Mutating a nanobody against an IrrE N-terminal-like domain-containing protein

The target, an IrrE N-terminal-like domain-containing protein or one domain of it: MSRRKNKGAKVIWRKLGKERAWGQATIGENLIEIDPRLGAKRQLEVLCHEQGHLTFPEKTEAEIDRLGKDLANLLWAQNYRRVLISPNSKPPRIS

The starting nanobody, numbered sequentially like the target: QVQLQESGGGLVQAGSSLRLACAATGSTISTYVMGWYRQAPGKQRGMVAIIFSGGSTDYADSVKGRFTISRDNAKNTVYLQMNSLKPEDTATYYCHAIPSDVVGYGYRTPDYWGQGTQVTVSS

In silico complex, binder last:
């Protein structure tokens, strides 16, 4: 348990046009892939959905869809948003 | 399509061991995500053990150190070795199969369940 989930899932943001999917999970690799062209709330929903498949490989698509939507709606209502982090983490100097 | 048949259940005393087998027909399961789940009366079905396509495993905390999942590709069979059995392990044990470790948003991933085998552990 802890060794497999010692770190959170790896998330790769890439176009999934050939896969014909908004997102996908690779269960044995703890890997999530998400199409960055989706709107921000949809990206959150897909992220929650794919984590659901990693956590509960035995649950149905309908069960995971409900979980993903409920989590995304909650987090969105609480103003959680994806932010691209600048490589420079130091405060800018004031001159 | 794959068909799954569990065997090896029975009535045993606490402290005993049992080995469950899940024999698969209709498809080769060597790369499937395979698992054992159990359900006792009045409880939800819960994960016991999973073996992933790459061979890594995961276990419920309540069975860690006592139960071992394994795969025998020559026999197209997955096993659950259950040691140091407790009355709390009493349940119907089900085999579960997912043919692909890649699942996607918006498409159905087929999965398969066996019929179950009863394990009863008396004190």

All structures and outcomes here come from computational prediction rather than measurement.

Problem: Is the V103I mutant predicted to bind less well than the starting design?

Solution: No, it is predicted to bind better and becomes the incumbent. In CDR3, both valine and isoleucine form a backbone hydrogen bond with the target's strand residue A25 and rest against its helix residue H53. With the same partners, the extra carbon probably just fills the space more snugly.

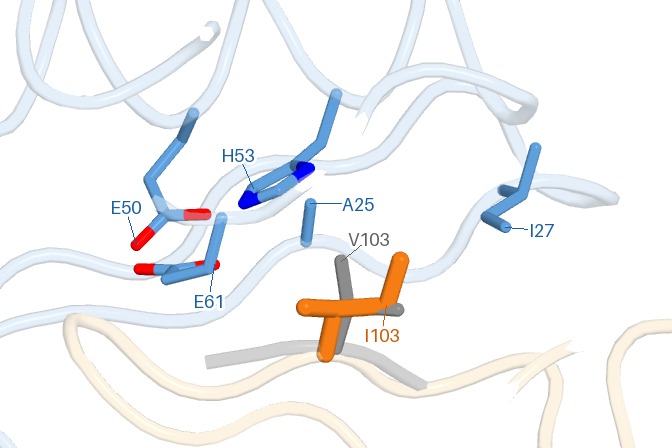
V103I near target A25, I27 and H53, with the old side chain gray, the new one orange and target residues blue. Throughout, dashed lines are the polar contacts of just the one model drawn; the text goes by what most predictions agree on, which may be fewer bonds.

Problem: Would G104R be expected to loosen the incumbent's grip?

Solution: No, the predicted grip tightens, and the mutation is kept. This CDR3 glycine only grazes the target, whereas arginine lies against target E19, A21 and Q24 and hydrogen-bonds to Q24. A long, positive side chain likely suits this previously unused, partly acidic surface.

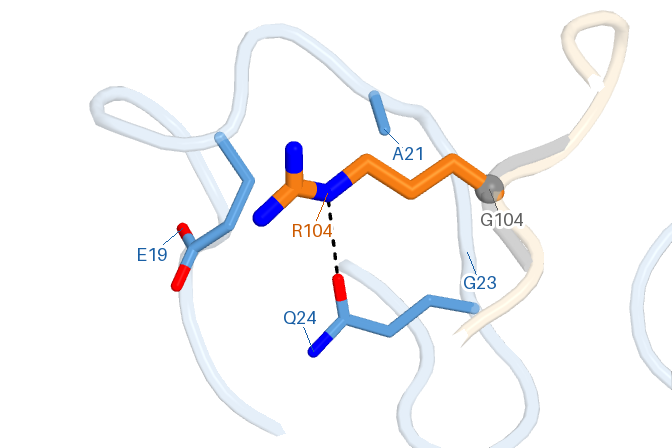
G104R with target E19, A21, G23 and Q24.

Problem: Does F52Y improve predicted binding?

Solution: No, it stays about the same, so F52 remains. Either ring at this CDR2 position sits against target I27 and G28, and the added hydroxyl finds no hydrogen-bonding partner there.

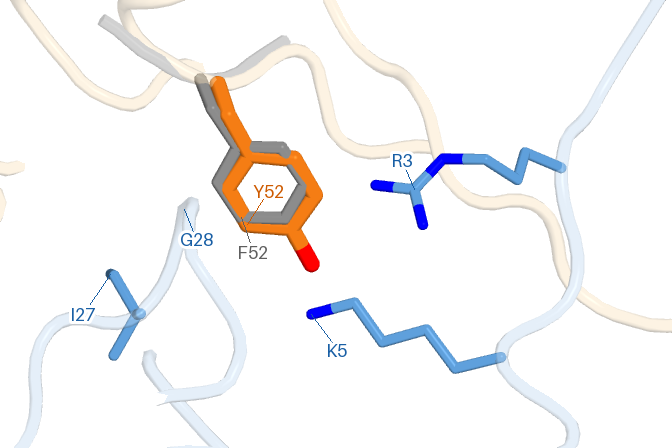
F52Y with target R3, K5, I27 and G28.

Problem: What is the computed verdict on R108S?

Solution: Neutral, and the incumbent stands. The CDR3 arginine hydrogen-bonds to the backbone of target P57, while serine merely brushes target E61. That bond appears to contribute little.

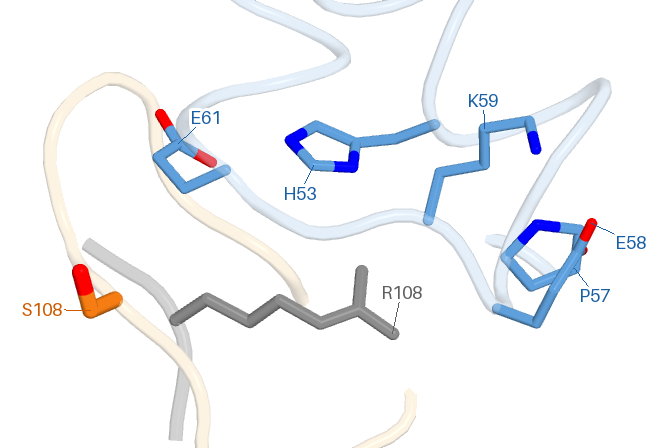
R108S with target P57, E58, K59 and E61.

Problem: Does T57F make the modelled binder less sticky toward the target?

Solution: No, it is predicted to be stickier, and F57 is carried forward. The CDR2 threonine hardly meets the target's N-terminus, but phenylalanine lies against target S2 and makes a backbone hydrogen bond with M1. Elsewhere, binder S56 gains a hydrogen bond to the backbone of target G28, binder D58 a salt bridge with target R3, and binder I103 contact with target I27. The benefit may come from this wider settling of the interface more than from the ring itself.

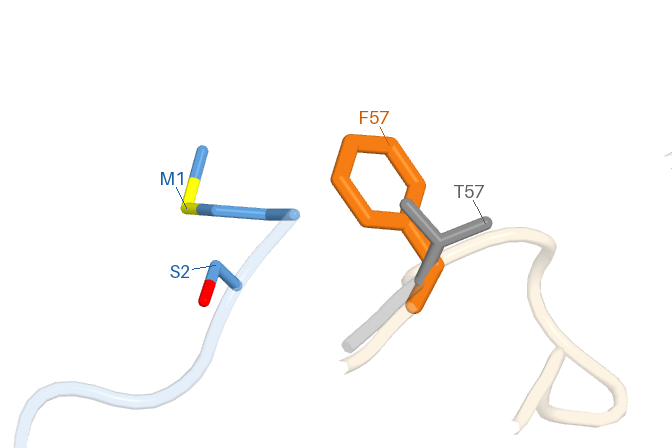
T57F with target M1 and S2.

Problem: Is the D111R mutant predicted to bind less well than the incumbent?

Solution: No, predicted binding improves, and this mutant takes over. The CDR3 aspartate sits at the fringe of target E58, a like charge. Arginine removes that possible repulsion and hydrogen-bonds to the backbone of target P57 and K59, which together plausibly explain the gain.

Binder R108 gives up its bonds to those same residues, and binder I50 loses its packing against target P57. Meanwhile, binder D58 gains a salt bridge with target K5, and binder Y107 a hydrogen bond to the backbone of target R20.

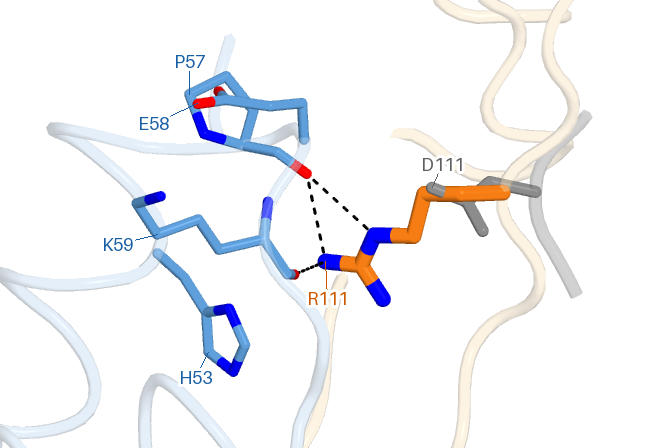
D111R with target P57, E58 and K59.

Problem: If the Y107P mutant were made, would it be expected to lose grip?

Solution: Yes, the predicted grip loosens, so Y107 stays. This CDR3 tyrosine hydrogen-bonds to the backbone of target E19 and R20, while proline only skims target E61. The lost bonds need not be the cause, since proline also restricts the backbone and may distort the loop.

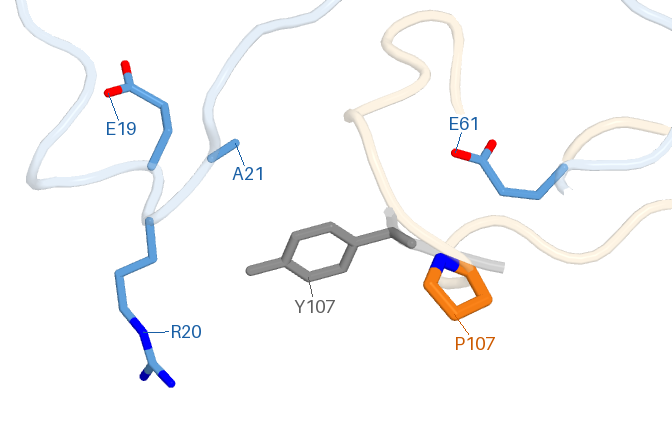
Y107P with target E19, R20, A21 and E61.

Problem: Does F52Y raise predicted binding now that the incumbent carries F57 and R111?

Solution: No, it is again about level and is set aside. Phenylalanine now touches target R3 as well as I27 and G28, whereas tyrosine keeps only I27 and G28. The contact with R3 seems to matter little.

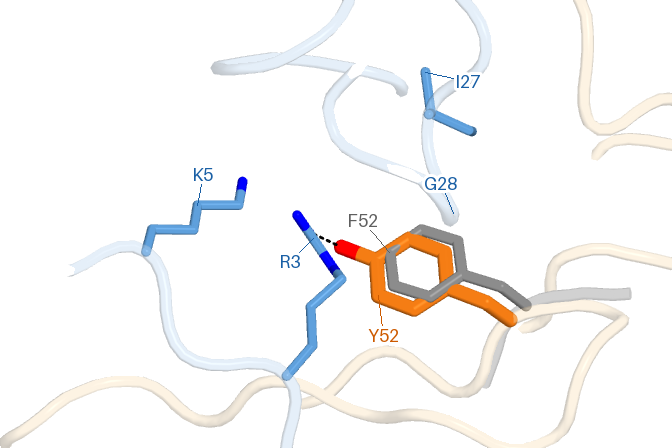
F52Y in the updated binder, with target R3, K5, I27 and G28.

Problem: What is the computed verdict on G106I?

Solution: Strongly detrimental, and the glycine is retained. In CDR3, G106 makes a hydrogen bond through its backbone to target E61. Isoleucine loses this and leans on target W22 instead.

Although binder R111 gains a salt bridge with target E61, the hydrogen bonds from binder Y37 to target E58 and from binder F57 to target M1 disappear, as does binder F52's contact with target R3. Such scattered losses suggest that a bulky, branched residue does not fit here and shifts the whole nanobody.

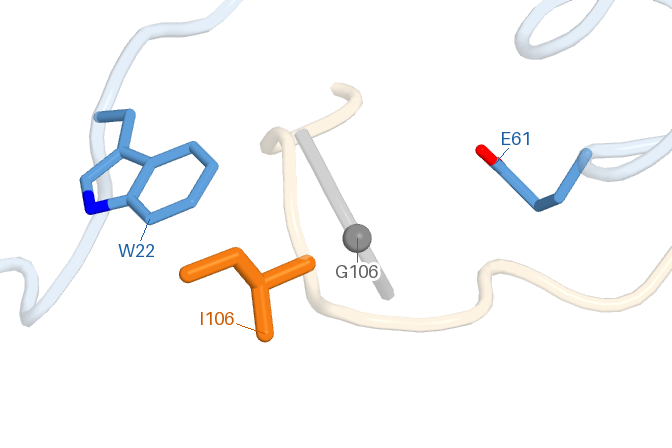
G106I with target W22 and E61.

Problem: With I103T, is the binder predicted to become less sticky?

Solution: Yes, less sticky in the model, so I103 stays. Threonine preserves the backbone bond to target A25 and the contact with H53 but no longer reaches I27. Binder D101 picks up contacts with target T26 and I27 without making up the difference. Isoleucine outperforms both valine and threonine, suggesting that this site rewards greater nonpolar bulk.

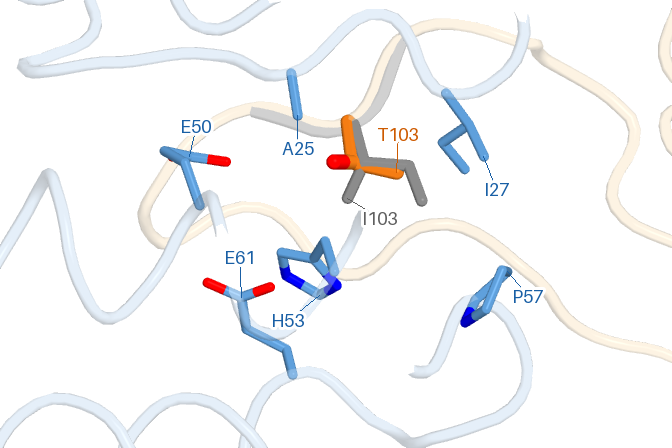
I103T with target A25, I27 and H53.

Problem: Is the Y107F mutant predicted to bind less well than the incumbent?

Solution: No, about as well, and the incumbent is unchanged. Without the hydroxyl, the hydrogen bonds to the backbone of target E19 and R20 vanish, leaving only glancing contact. Binder D58 also loses its salt bridge with target K5. These bonds appear dispensable, which points to backbone shape as the likelier trouble with proline.

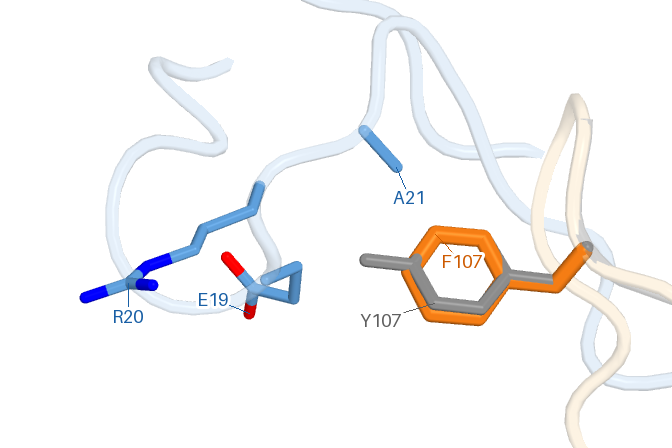
Y107F with target E19, R20 and A21.

Problem: Would R108T be expected to weaken the grip?

Solution: No, the predicted grip is much the same, and R108 remains. By now the arginine only brushes target E61, and threonine makes no consistent contact. The salt bridge between binder D58 and target K5 again drops out at no evident cost. As with serine, little seems to depend on this side chain.

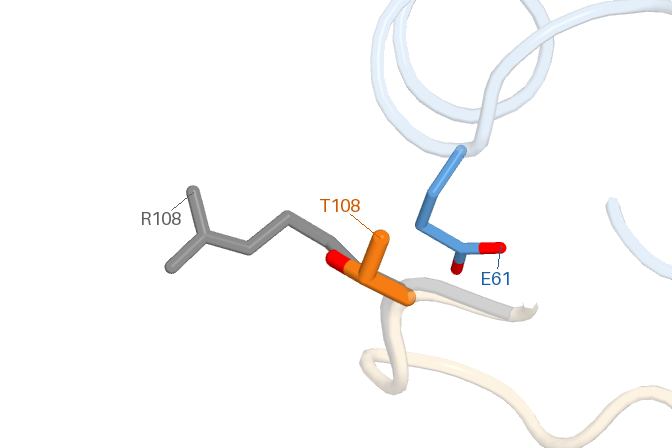
R108T with target E61.

Problem: Does Y107R improve predicted binding?

Solution: No, it stays roughly level, so the mutation is not adopted. Arginine gives up tyrosine's bonds to target E19 and R20 and scarcely reaches E61, while binder Y105 loses its backbone hydrogen bond to target E50. Position 107 thus accepts both aromatic and charged side chains, and only proline has hurt it.

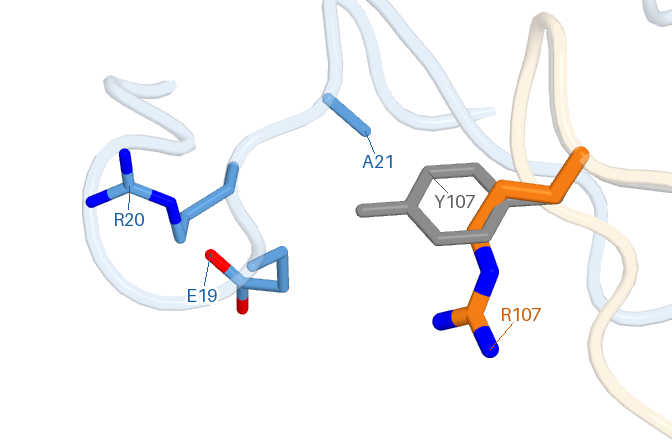
Y107R with target E19, R20 and A21.

Problem: What is the computed verdict on Y105P?

Solution: Severely detrimental, and Y105 is kept. This CDR3 tyrosine nestles against target W22, G23, V46 and H49, hydrogen-bonds to E45, and uses its backbone to bond with G23 and E50. Proline retains only contact with G23, and binder G106 loses its bond to target E61. The position looks like an anchor, though proline removes both the aromatic ring and the backbone NH, so their shares of the loss cannot be separated.

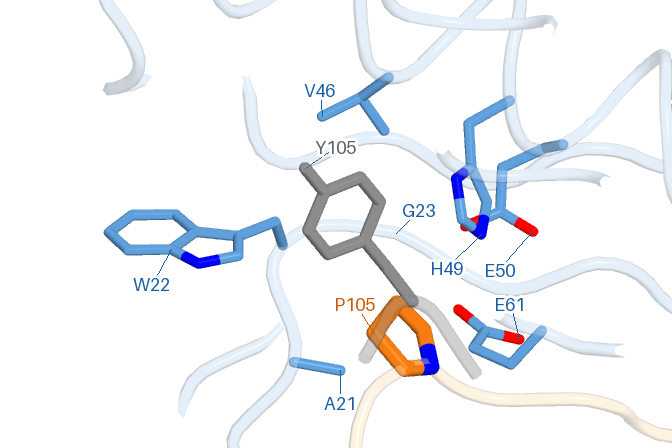
Y105P with target W22, G23, V46, H49 and E50.

Problem: Does F57L leave the modelled binder less sticky?

Solution: No, it is predicted to be about equally sticky, and F57 stays. In the incumbent, phenylalanine rests against target M1 and S2 and makes backbone hydrogen bonds with M1 and R3. Leucine has no lasting contact with the target, so these contacts do not explain the outcome. A larger hydrophobic residue may simply suit CDR2 better than the original threonine.

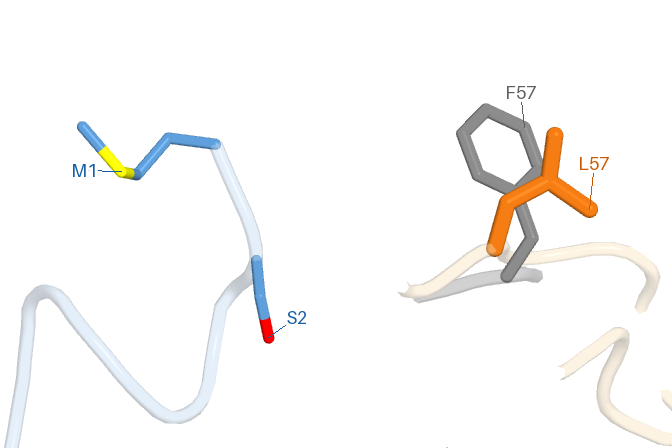
F57L with target M1 and S2.

Problem: Is the D58E mutant predicted to bind less well than the incumbent?

Solution: No, just about as well, and the aspartate remains. Either acid at this CDR2 position forms salt bridges with target R3 and K5 and lies against K5. These long, flexible partners can presumably adjust to either length.

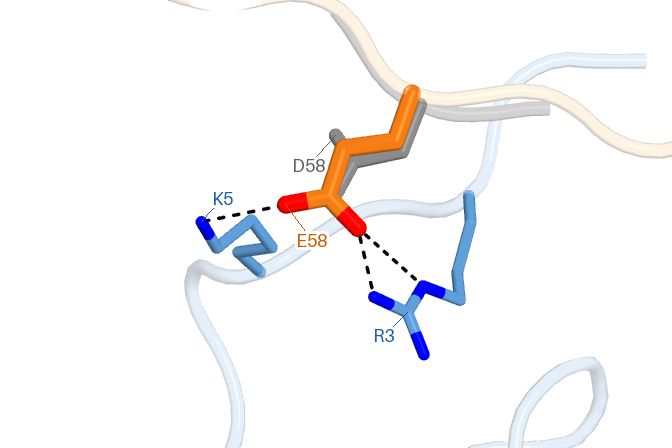
D58E with target R3 and K5.

Problem: If the I50Y mutant were made, would its grip be expected to slacken?

Solution: No, the predicted grip holds about steady, and I50 is retained. This CDR2 isoleucine lies at the edge of target P57, whereas tyrosine settles against it. Aromatic rings often pair well with proline, but here the added contact brings no clear gain.

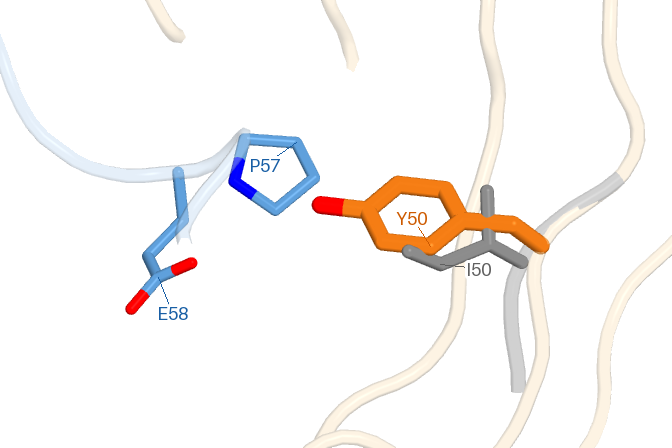
I50Y with target P57 and E58.

Problem: Does R104K raise predicted binding?

Solution: No, it is about unchanged, so R104 stays. Lysine keeps the contacts with target A21 and Q24 and trades the hydrogen bond to Q24 for one to the backbone of target E19. A long, positive side chain seems to serve whichever bond it makes.

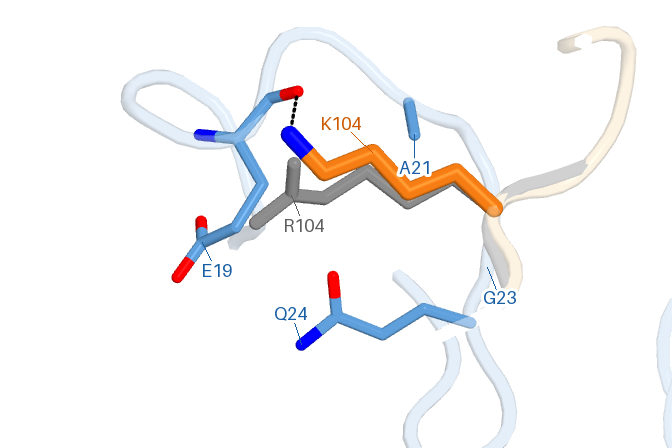
R104K with target E19, A21, G23 and Q24.

The best design overall is the T57F/V103I/G104R/D111R mutant. It is predicted to bind far better than the starting nanobody, and its interface is modelled with confidence.

Its sequence: QVQLQESGGGLVQAGSSLRLACAATGSTISTYVMGWYRQAPGKQRGMVAIIFSGGSFDYADSVKGRFTISRDNAKNTVYLQMNSLKPEDTATYYCHAIPSDVIRYGYRTPRYWGQGTQVTVSS

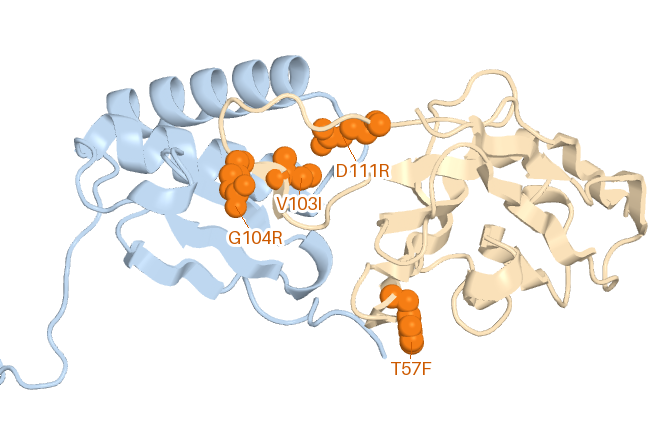
The final complex, with the target pale blue, the binder pale orange and the side chains that differ from the start as orange spheres.

The predictions favor a binder whose CDR3 runs along the target's strand, with the backbones of binder D101, I103 and Y105 bonding to target I27, A25 and G23. Within that stretch they favor nonpolar isoleucine at 103 against target I27 and H53, arginine or lysine at 104 by target E19 and Q24, tyrosine at 105 among target W22, E45, V46 and H49, and glycine at 106 beside target E61.

Around the target's P57 to K59 loop, they favor arginine over aspartate at binder position 111, while binder Y37, H96, I98 and W113 supply contacts that no mutation tests. In CDR2, phenylalanine or leucine serves at 57, either aromatic tried at 52 covers target I27 and G28, and either acid at 58 meets target R3 and K5. Binder positions 50, 107 and 108 offer some freedom. The changes to avoid, on these predictions, are proline at 105 or 107, a bulky residue such as isoleucine at 106, and a smaller or more polar one at 103.